User: The target is a VPS37 C-terminal domain-containing protein from Pucciniales.

Target sequence: MTSSSQQEPHNHQNTQQRIDDQLSREFPEIGAMSKEDLQDLLNDPEFFHAMLIRQPEVKRVVEDHQAAINRNQALAERNLSLRPKLEELRDQVTASFNQTQQTISQFNDLLKQQADLYQPYGESASRSRLLTALHESDKSTESLANQFVVQGLLEEDQFIKEFREERTKYHKRAWVANRWSEGNFRWN

Starting minibinder: DDDNIEDAIDMIRTIISLAEEALEALGDDDEELVAAVEQAEADLEILEGLDVDDDDYYPALMTALSSAVTVFIVLIYYLIDDNDDDND

Predicted structure:
């Protein structure tokens, strides 16, 4: 505006110039367009859209959005490619575990064969069976105590009865084992 | 990322503010500019009510950006018409 007869002339000129300066700074491409070009933007959605996505602030948001889409697609593809590899590794671990269990079983079988071959007939075999029975009795009383105290599976009267029976067996067997060790036991 | 979104929203607010300033200072009798500003304000209000993680956030942001640029174009058209009338 070069001249004005309006009520507040300095307000209009200063305001319009400040607005023009701000608009030219924000969108210099659009600010340079002719009146006809601006009308074409308003009337042509494809032209408007192409101009919109060229603006720096819009372009950065569009690019950020596309990058997020691309990252999600890459993560999905990577996850799909990893699943067969993890399944193969799981199968390999399972196979290795099974092989180890077979080897342990074979080793235990060989130990048993060795023990059977070297175990003399008579006193040593009887002592071994007695010591095994002591171990089993001790495990049985431990199991009974756990069932009563920790798991709450036995009534008190039943626990006392069964525990006494197992400890009586244990003490009889331990007494025999101790007498045997001292040489007081005779074969006949 | 978050800085770029904030810059875009600041741009929307700046355009709306300039258009409102122009209507107040230069006259509010342009129905097209008034309607464009009201549409941009409504679109911005919808955007600001959404969580950034909402699936509707990006479409709402693009809608608000489009409305804001429409205000800008209409505002420049308004300023050119006012200038041309004064020169005649």
């Amino acid at each position: 505006m070069t001249s004005s007869s309006q009520q507040e002339p300095h307000n209009h000129q200063n305001t319009q110039q400040r607005i023009d300066d701000q608009l030219s700074r924000e969108f210099p491409e659009i600010g340079a367009m002719s009146k006809e070009d601006l009308q074409d933007l308003l009337n042509d959605p494809e032209f408007f859209h192409a101009m919109l996505i060229r603006q720096p602030e819009v372009k950065r948001v569009v690019e950020d959005h596309q990058a997020a889409i691309n990252r999600n697609q890459a993560l999905a593809e990577r996850n799909l490619s990893l699943r067969p590899k993890l399944e193969e590794l799981r199968d390999q671990v399972t196979a290795s575990f099974n092989q180890t269990q077979q080897t342990i079983s074979q080793f235990n079988d060989l130990l048993k064969q060795q023990a059977d071959l070297y175990q003399p007939y008579g006193e040593s075999a009887s002592r071994s069976r007695l010591l095994t029975a002591l171990h089993e009795s001790d495990k049985s009383t431990e199991s009974l105590a756990n069932q009563f105290v920790v798991q709450g599976l036995l009534e008190e009267d039943q626990f006392i009865k069964e525990f006494r029976e197992e400890r009586t067996k244990y003490h009889k067997r331990a007494w025999v084992a101790n007498r045997w060790s001292e040489g007081n036991f005779r074969w006949n | 990322d978050d800085d770029n979104i904030e810059d875009a929203i600041d741009m929307i607010r700046t355009i709306i503010s300039l258009a409102e300033e122009a209507l107040e200072a230069l006259g509010d009798d342009d129905e097209e500019l008034v309607a464009a500003v009201e549409q941009a304000e409504a679109d911005l209000e919808i955007l600001e009510g959404l969580d950034v993680d909402d699936d509707d956030y990006y479409p709402a942001l693009m809608t608000a950006l489009s409305s804001a640029v429409t205000v800008f174009i209409v505002l420049i058209y308004y300023l050119i018409d006012d200038n041309d009338d004064d020169n005649d």

All structures and binding effects here are predicted from modelled interfaces, not measured.

Is the interaction likely to be reinforced by the binder swap p.Tyr58Val?

Reply: No, likely undermined severely. In the starting design, our baseline, Tyr58 on binder helix 3 rests against target Val61 and His65. The mutant has no reliable bound position, perhaps because valine cannot cover the same surface as the ring.

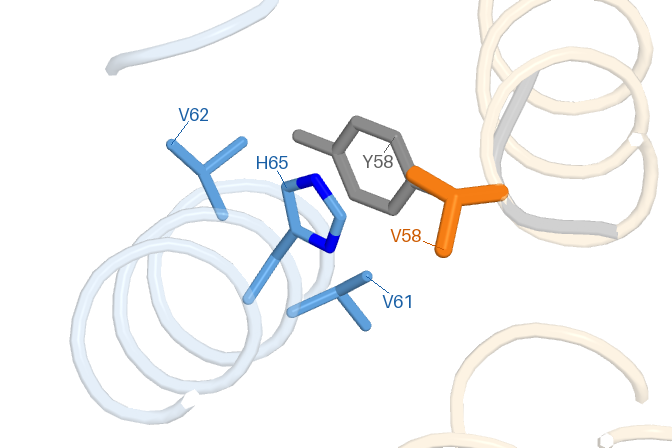
Swap p.Tyr58Val overlaid on the baseline pose, with the old side chain gray, the new one orange and target Val61, Val62 and His65 blue. Dashes in these pictures mark polar contacts in a single prediction; the description keeps to bonds found in a majority of the models.

User: Is the p.Asn83Ile mutant predicted to bind more strongly than the baseline?

Reply: No, far more weakly, and its placement becomes uncertain. Binder Asn83, on helix 3, has no consistent target contact, so the contacts do not explain this.

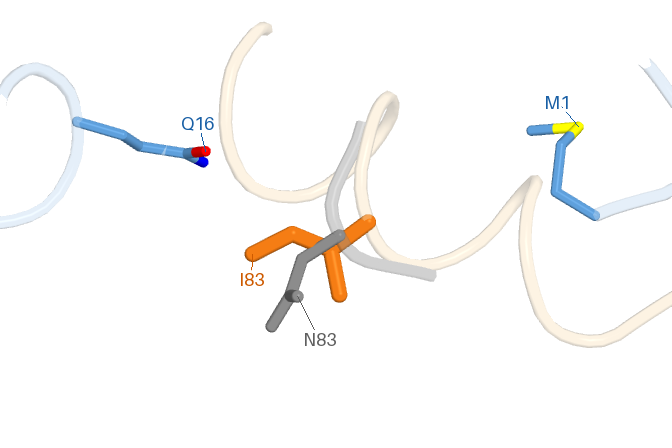
Swap p.Asn83Ile with target Met1 and Gln16.

User: Does p.Tyr58Leu raise, lower or preserve predicted binding?

Reply: It lowers it sharply. No dependable pose replaces the packing on target Val61 and His65. Leucine fares like valine, suggesting that hydrophobicity alone cannot substitute for tyrosine.

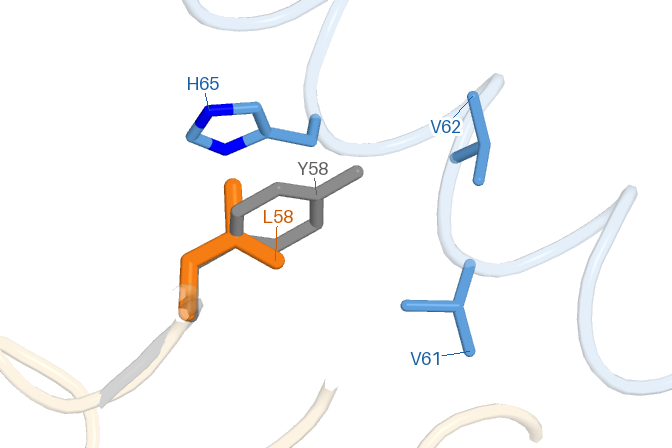
Swap p.Tyr58Leu overlaid on the baseline pose, with target Val61, Val62 and His65.

User: Is p.Leu79Val a gain or a loss?

Reply: A predicted loss. Leu79 on binder helix 3 lies against target Gln16, and the mutant docks unconvincingly. Valine is shorter and less suited to helices, which may matter in this baseline.

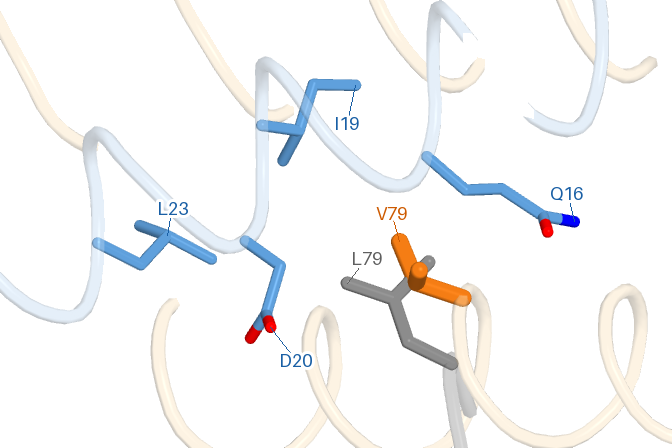
Swap p.Leu79Val with target Gln16, Ile19, Asp20 and Leu23.

User: Is p.Ile73Val likely to reinforce the interaction?

Reply: No, it likely leaves it as is. Ile73 on binder helix 3 sits among target Leu38, Leu41, Leu42 and Phe48. Valine keeps the leucines and trades Phe48 for target Ile30, so this hydrophobic patch seems to accept a smaller branched residue.

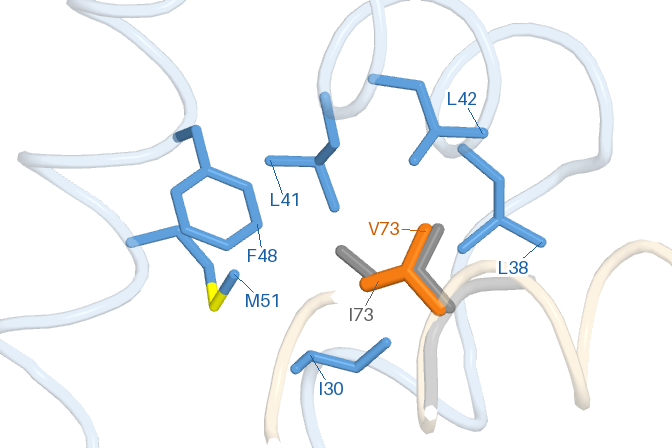
Swap p.Ile73Val with target Ile30, Leu38, Leu41, Leu42 and Phe48.

User: Is the p.Asn4Gln mutant a stronger binder in the predictions?

Reply: No, it is predicted to be much weaker. Asn4 on binder helix 1 touches target Arg60 and hydrogen-bonds to target Asp64. Glutamine yields no trustworthy pose; its extra methylene may misplace the amide.

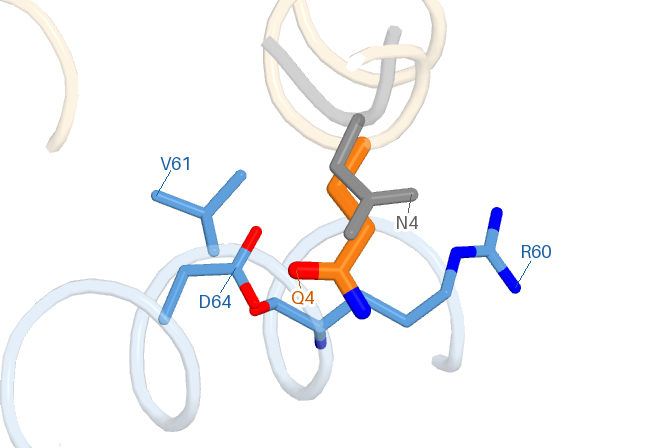
Swap p.Asn4Gln overlaid on the baseline pose, with target Arg60, Val61 and Asp64.

User: Indicate whether p.Val69Leu raises, lowers or preserves binding.

Reply: It raises predicted binding, and this mutant becomes the baseline. Val69 on binder helix 3 meets target Phe27, Phe48, Met51 and Leu52, whereas leucine keeps only Phe48 and Leu52. The longer side chain may fit these more snugly, though the contacts alone do not explain the gain.

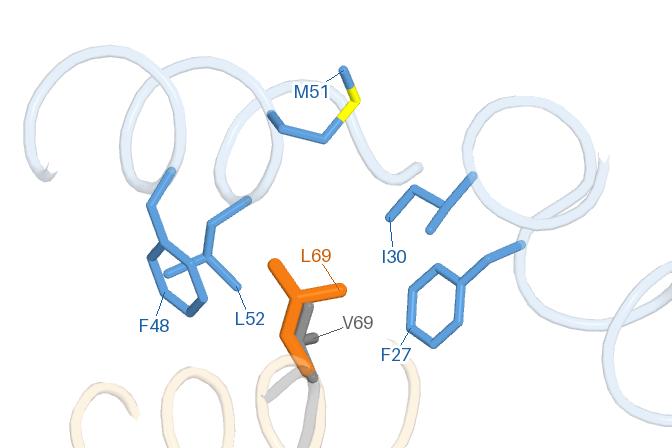
Swap p.Val69Leu with target Phe27, Phe48, Met51 and Leu52.

User: Is combining p.Leu18Phe, p.Leu26His, p.Tyr58Leu and p.Tyr77Val a gain or a loss?

Reply: A large predicted loss. On binder helix 1, position 18 shifts from target Gln22 and Leu23 to Arg18, Ile19 and Gln22, while position 26 loosens against target His12. On helix 3, position 58 loses target Val61 and Val62 but keeps His65, and position 77 trades target Gln39 for Leu38. The earlier result makes p.Tyr58Leu a suspect, but its share is not isolated here.

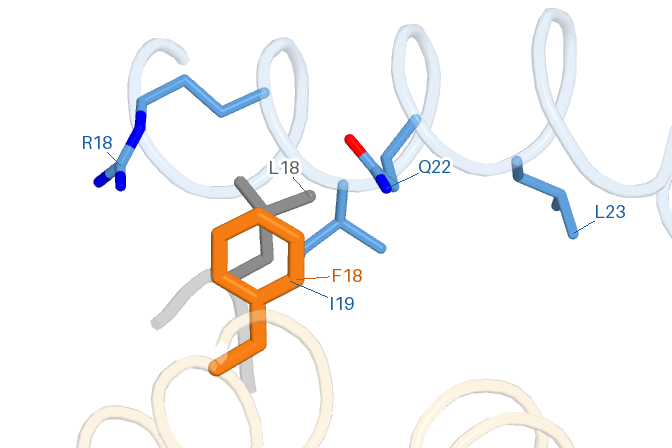
Swap p.Leu18Phe with target Arg18, Ile19, Gln22 and Leu23.

User: Is the interaction likely to be reinforced by p.Leu79Asn?

Reply: No, likely unchanged. Binder Leu79 now contacts target Gln16 and Ile19, with a backbone hydrogen bond to Gln16. Asparagine only grazes these and target Asp20, suggesting that this baseline can spare the packing.

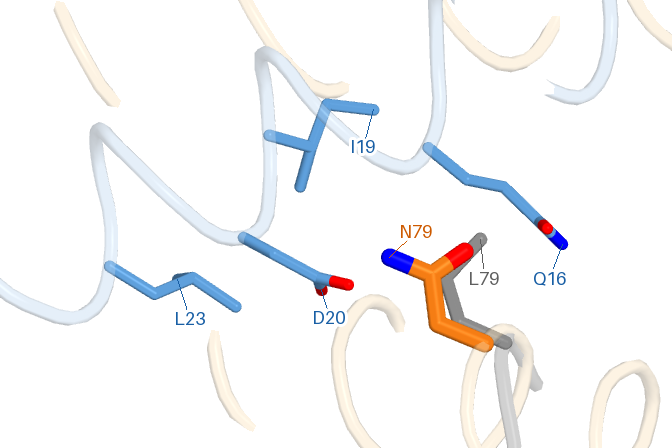
Swap p.Leu79Asn with target Gln16, Ile19 and Asp20.

User: Is the p.Ile73Met mutant expected to bind more strongly than the baseline?

Reply: No, far more weakly. Binder Ile73 nestles against target Leu38, Leu41, Leu42 and Phe48, but methionine gives no settled pose. Since valine is tolerated in the starting design, the patch may prefer compact, branched side chains to long, flexible ones.

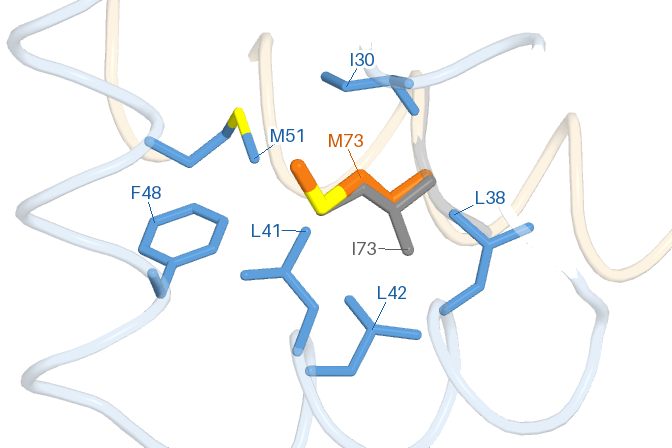
Swap p.Ile73Met with target Leu38, Leu41, Leu42 and Phe48.

User: Does p.Tyr77Ile raise, lower or preserve predicted binding?

Reply: It raises it, and the swap joins the baseline. Tyr77 on binder helix 3 lies along target Lys35 and Gln39, while isoleucine meets target Leu38. Pairing aliphatic side chains plausibly helps, even though binder Asp84 loses its salt bridge to target Lys35.

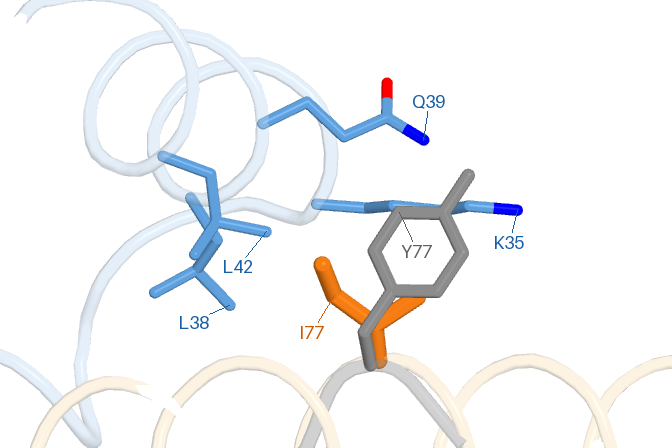
Swap p.Tyr77Ile with target Lys35, Leu38 and Gln39.

User: Would you call p.Leu26Gln a gain or a loss?

Reply: Neither; a predicted wash. Glutamine at binder position 26 leans on target His12 just as leucine does, so that contact apparently needs no hydrophobic partner.

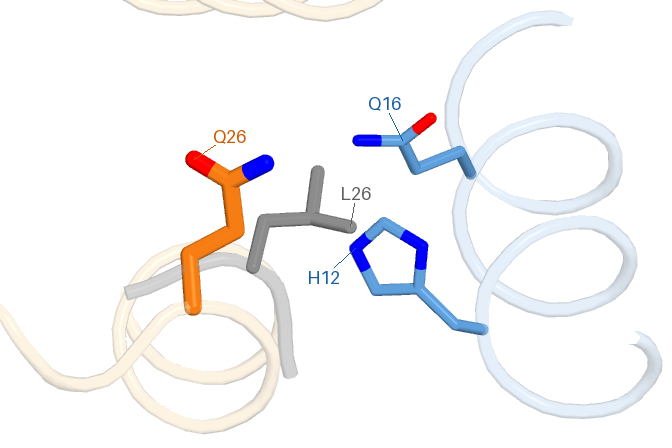
Swap p.Leu26Gln with target His12 and Gln16.

User: Are p.Asp1Asn, p.Thr14Ser, p.Ile15Ala and p.Leu61Gly together likely to reinforce the interaction?

Reply: No, they likely undermine it badly. In the baseline, the binder's terminal Asp1 makes a backbone hydrogen bond to target Asp64. On helix 1, Thr14 brushes target Gln22 and Glu26, and Ile15 meets target Phe27; on helix 3, Leu61 meets target Val61. The mutant cannot be placed reliably. Lost hydrophobic bulk or a helix loosened by glycine could be responsible, but no swap can be singled out.

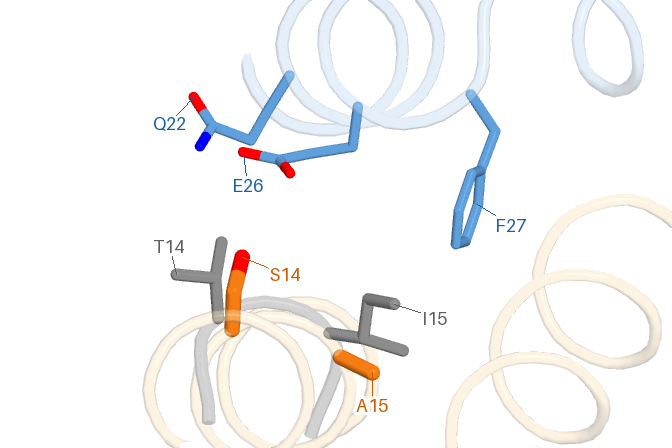
Swaps p.Thr14Ser and p.Ile15Ala overlaid on the baseline pose, with target Gln22, Glu26 and Phe27.

User: On the current baseline, is the p.Leu79Val mutant predicted to be stronger?

Reply: No, equivalent. Leucine's packing and backbone hydrogen bond with target Gln16 give way to glancing contact with target Gln16, Ile19 and Asp20. The same swap hurts the starting design, so the improvements elsewhere may cushion it.

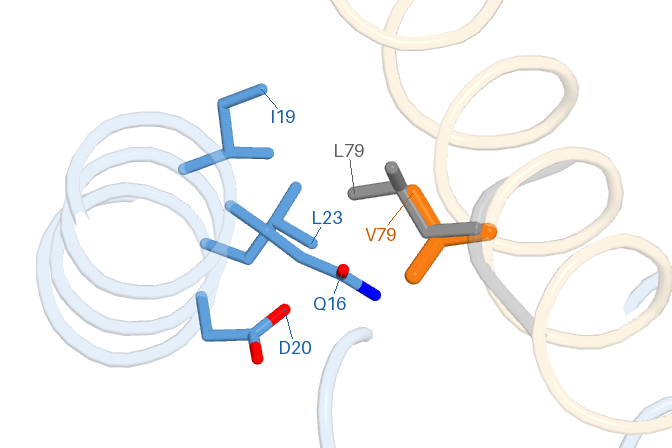
Swap p.Leu79Val with target Gln16, Ile19, Asp20 and Leu23.

User: Indicate whether p.Ala25Thr raises, lowers or preserves binding.

Reply: It preserves predicted binding. At this site on binder helix 1, threonine keeps alanine's contact with target Thr15 and drops a backbone hydrogen bond to target His12, apparently at little cost.

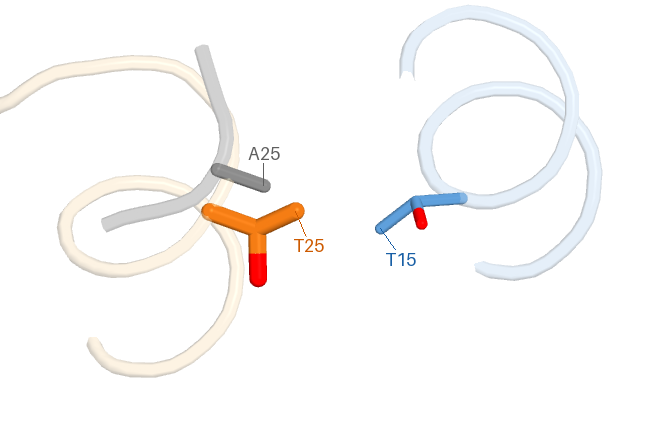
Swap p.Ala25Thr with target Thr15.

User: Is p.Met11His a gain or a loss?

Reply: Seemingly neither, by the predictions. Met11 on binder helix 1 touches target Phe27 and Glu57. Histidine retains both and adds packing and a hydrogen bond with target Glu26. The cost of drawing polar groups out of water may offset that bond.

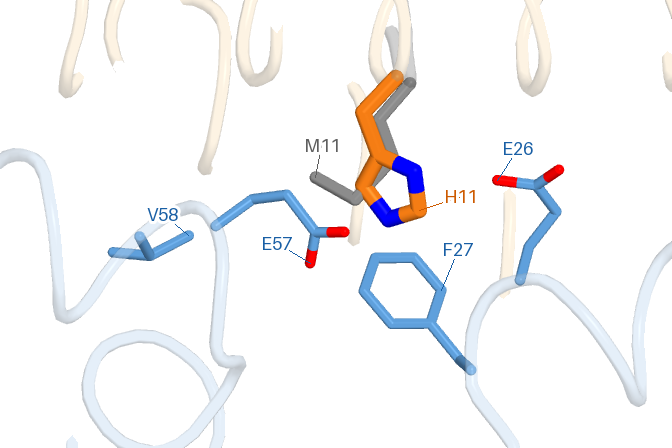
Swap p.Met11His with target Glu26, Phe27 and Glu57.

User: Is p.Leu26Asp likely to reinforce the interaction?

Reply: No, it likely stays as is. Aspartate keeps leucine's contact with target His12, again suggesting a permissive site. Binder Asp82 gains hydrogen bonds to target His12 and Gln16, while binder Leu79 loses its backbone bond to Gln16.

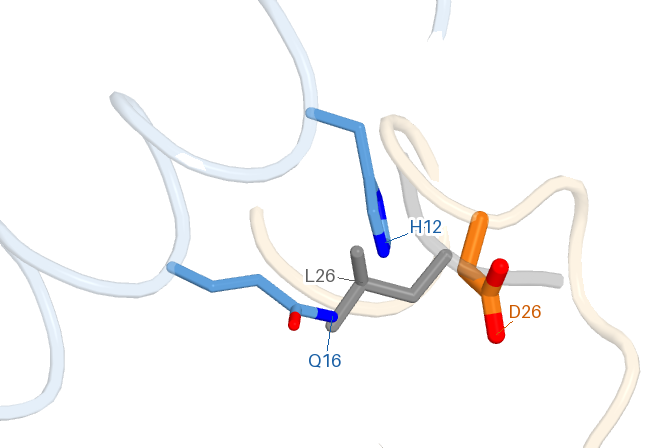
Swap p.Leu26Asp with target His12 and Gln16.

User: Is the mutant with p.Asp1Ser, p.Ala25Ser, p.Ser66Val and p.Phe72Met predicted to be stronger than the baseline?

Reply: Yes, stronger, and all four swaps carry forward. Binder Ser1 keeps the backbone hydrogen bond to target Asp64. Binder Ser25 stays on target Thr15 but loses the backbone bond to target His12. On helix 3, Val66 settles against target Phe48, where serine only skims Phe48 and Leu52, and Met72 takes over phenylalanine's contacts with target Leu23, Phe27 and Ile30. Binder Ile76 also gains contact with Ile30. Fuller hydrophobic packing may explain the gain, but the credit belongs to the set.

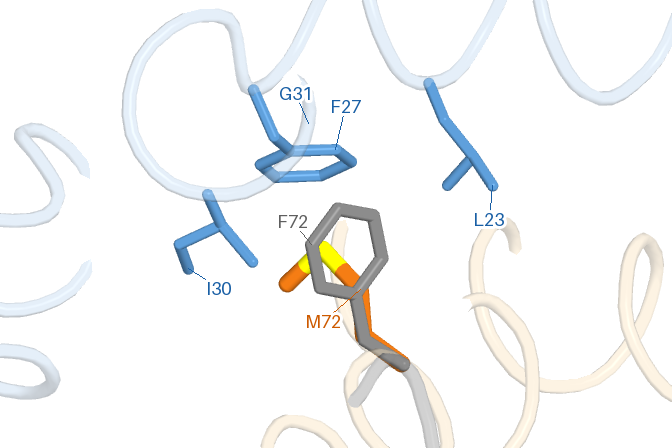
Swap p.Phe72Met with target Leu23, Phe27 and Ile30.

User: Which design is best overall, and what does this target want from a binder?

Reply: That last mutant is best, with predicted binding far better than the start. It carries p.Val69Leu, p.Tyr77Ile, p.Asp1Ser, p.Ala25Ser, p.Ser66Val and p.Phe72Met.

Final sequence: SDDNIEDAIDMIRTIISLAEEALESLGDDDEELVAAVEQAEADLEILEGLDVDDDDYYPALMTALVSALTVMIVLIIYLIDDNDDDND

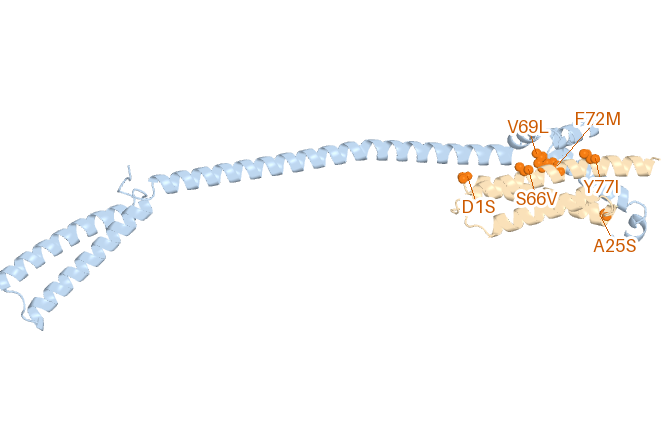
The whole final complex, with the target pale blue, the binder pale orange and side chains that differ from the start as orange spheres.

The predictions favor a largely aliphatic face on binder helix 3: leucine at 69 against target Phe48 and Leu52, isoleucine or valine at 73 among target Leu38, Leu41 and Leu42, and isoleucine at 77 against target Leu38. Binder Val66 and Met72 suit this face, though they are supported only as part of a group.

They also favor keeping binder Tyr58 against target Val61 and His65, and binder Asn4 beside target Arg60 and Asp64. Retaining bulk at binder Ile15 and Leu61 looks prudent. Salt bridges from binder Glu21 to target Arg18 and binder Asp81 to target Lys35 are present but untested. Binder positions 11, 25 and 26 accept the polar residues tried, while tolerance at 79 appears to depend on the rest of the design.

On the binder, the predictions argue against valine or leucine at 58, glutamine at 4, methionine at 73 and isoleucine at 83.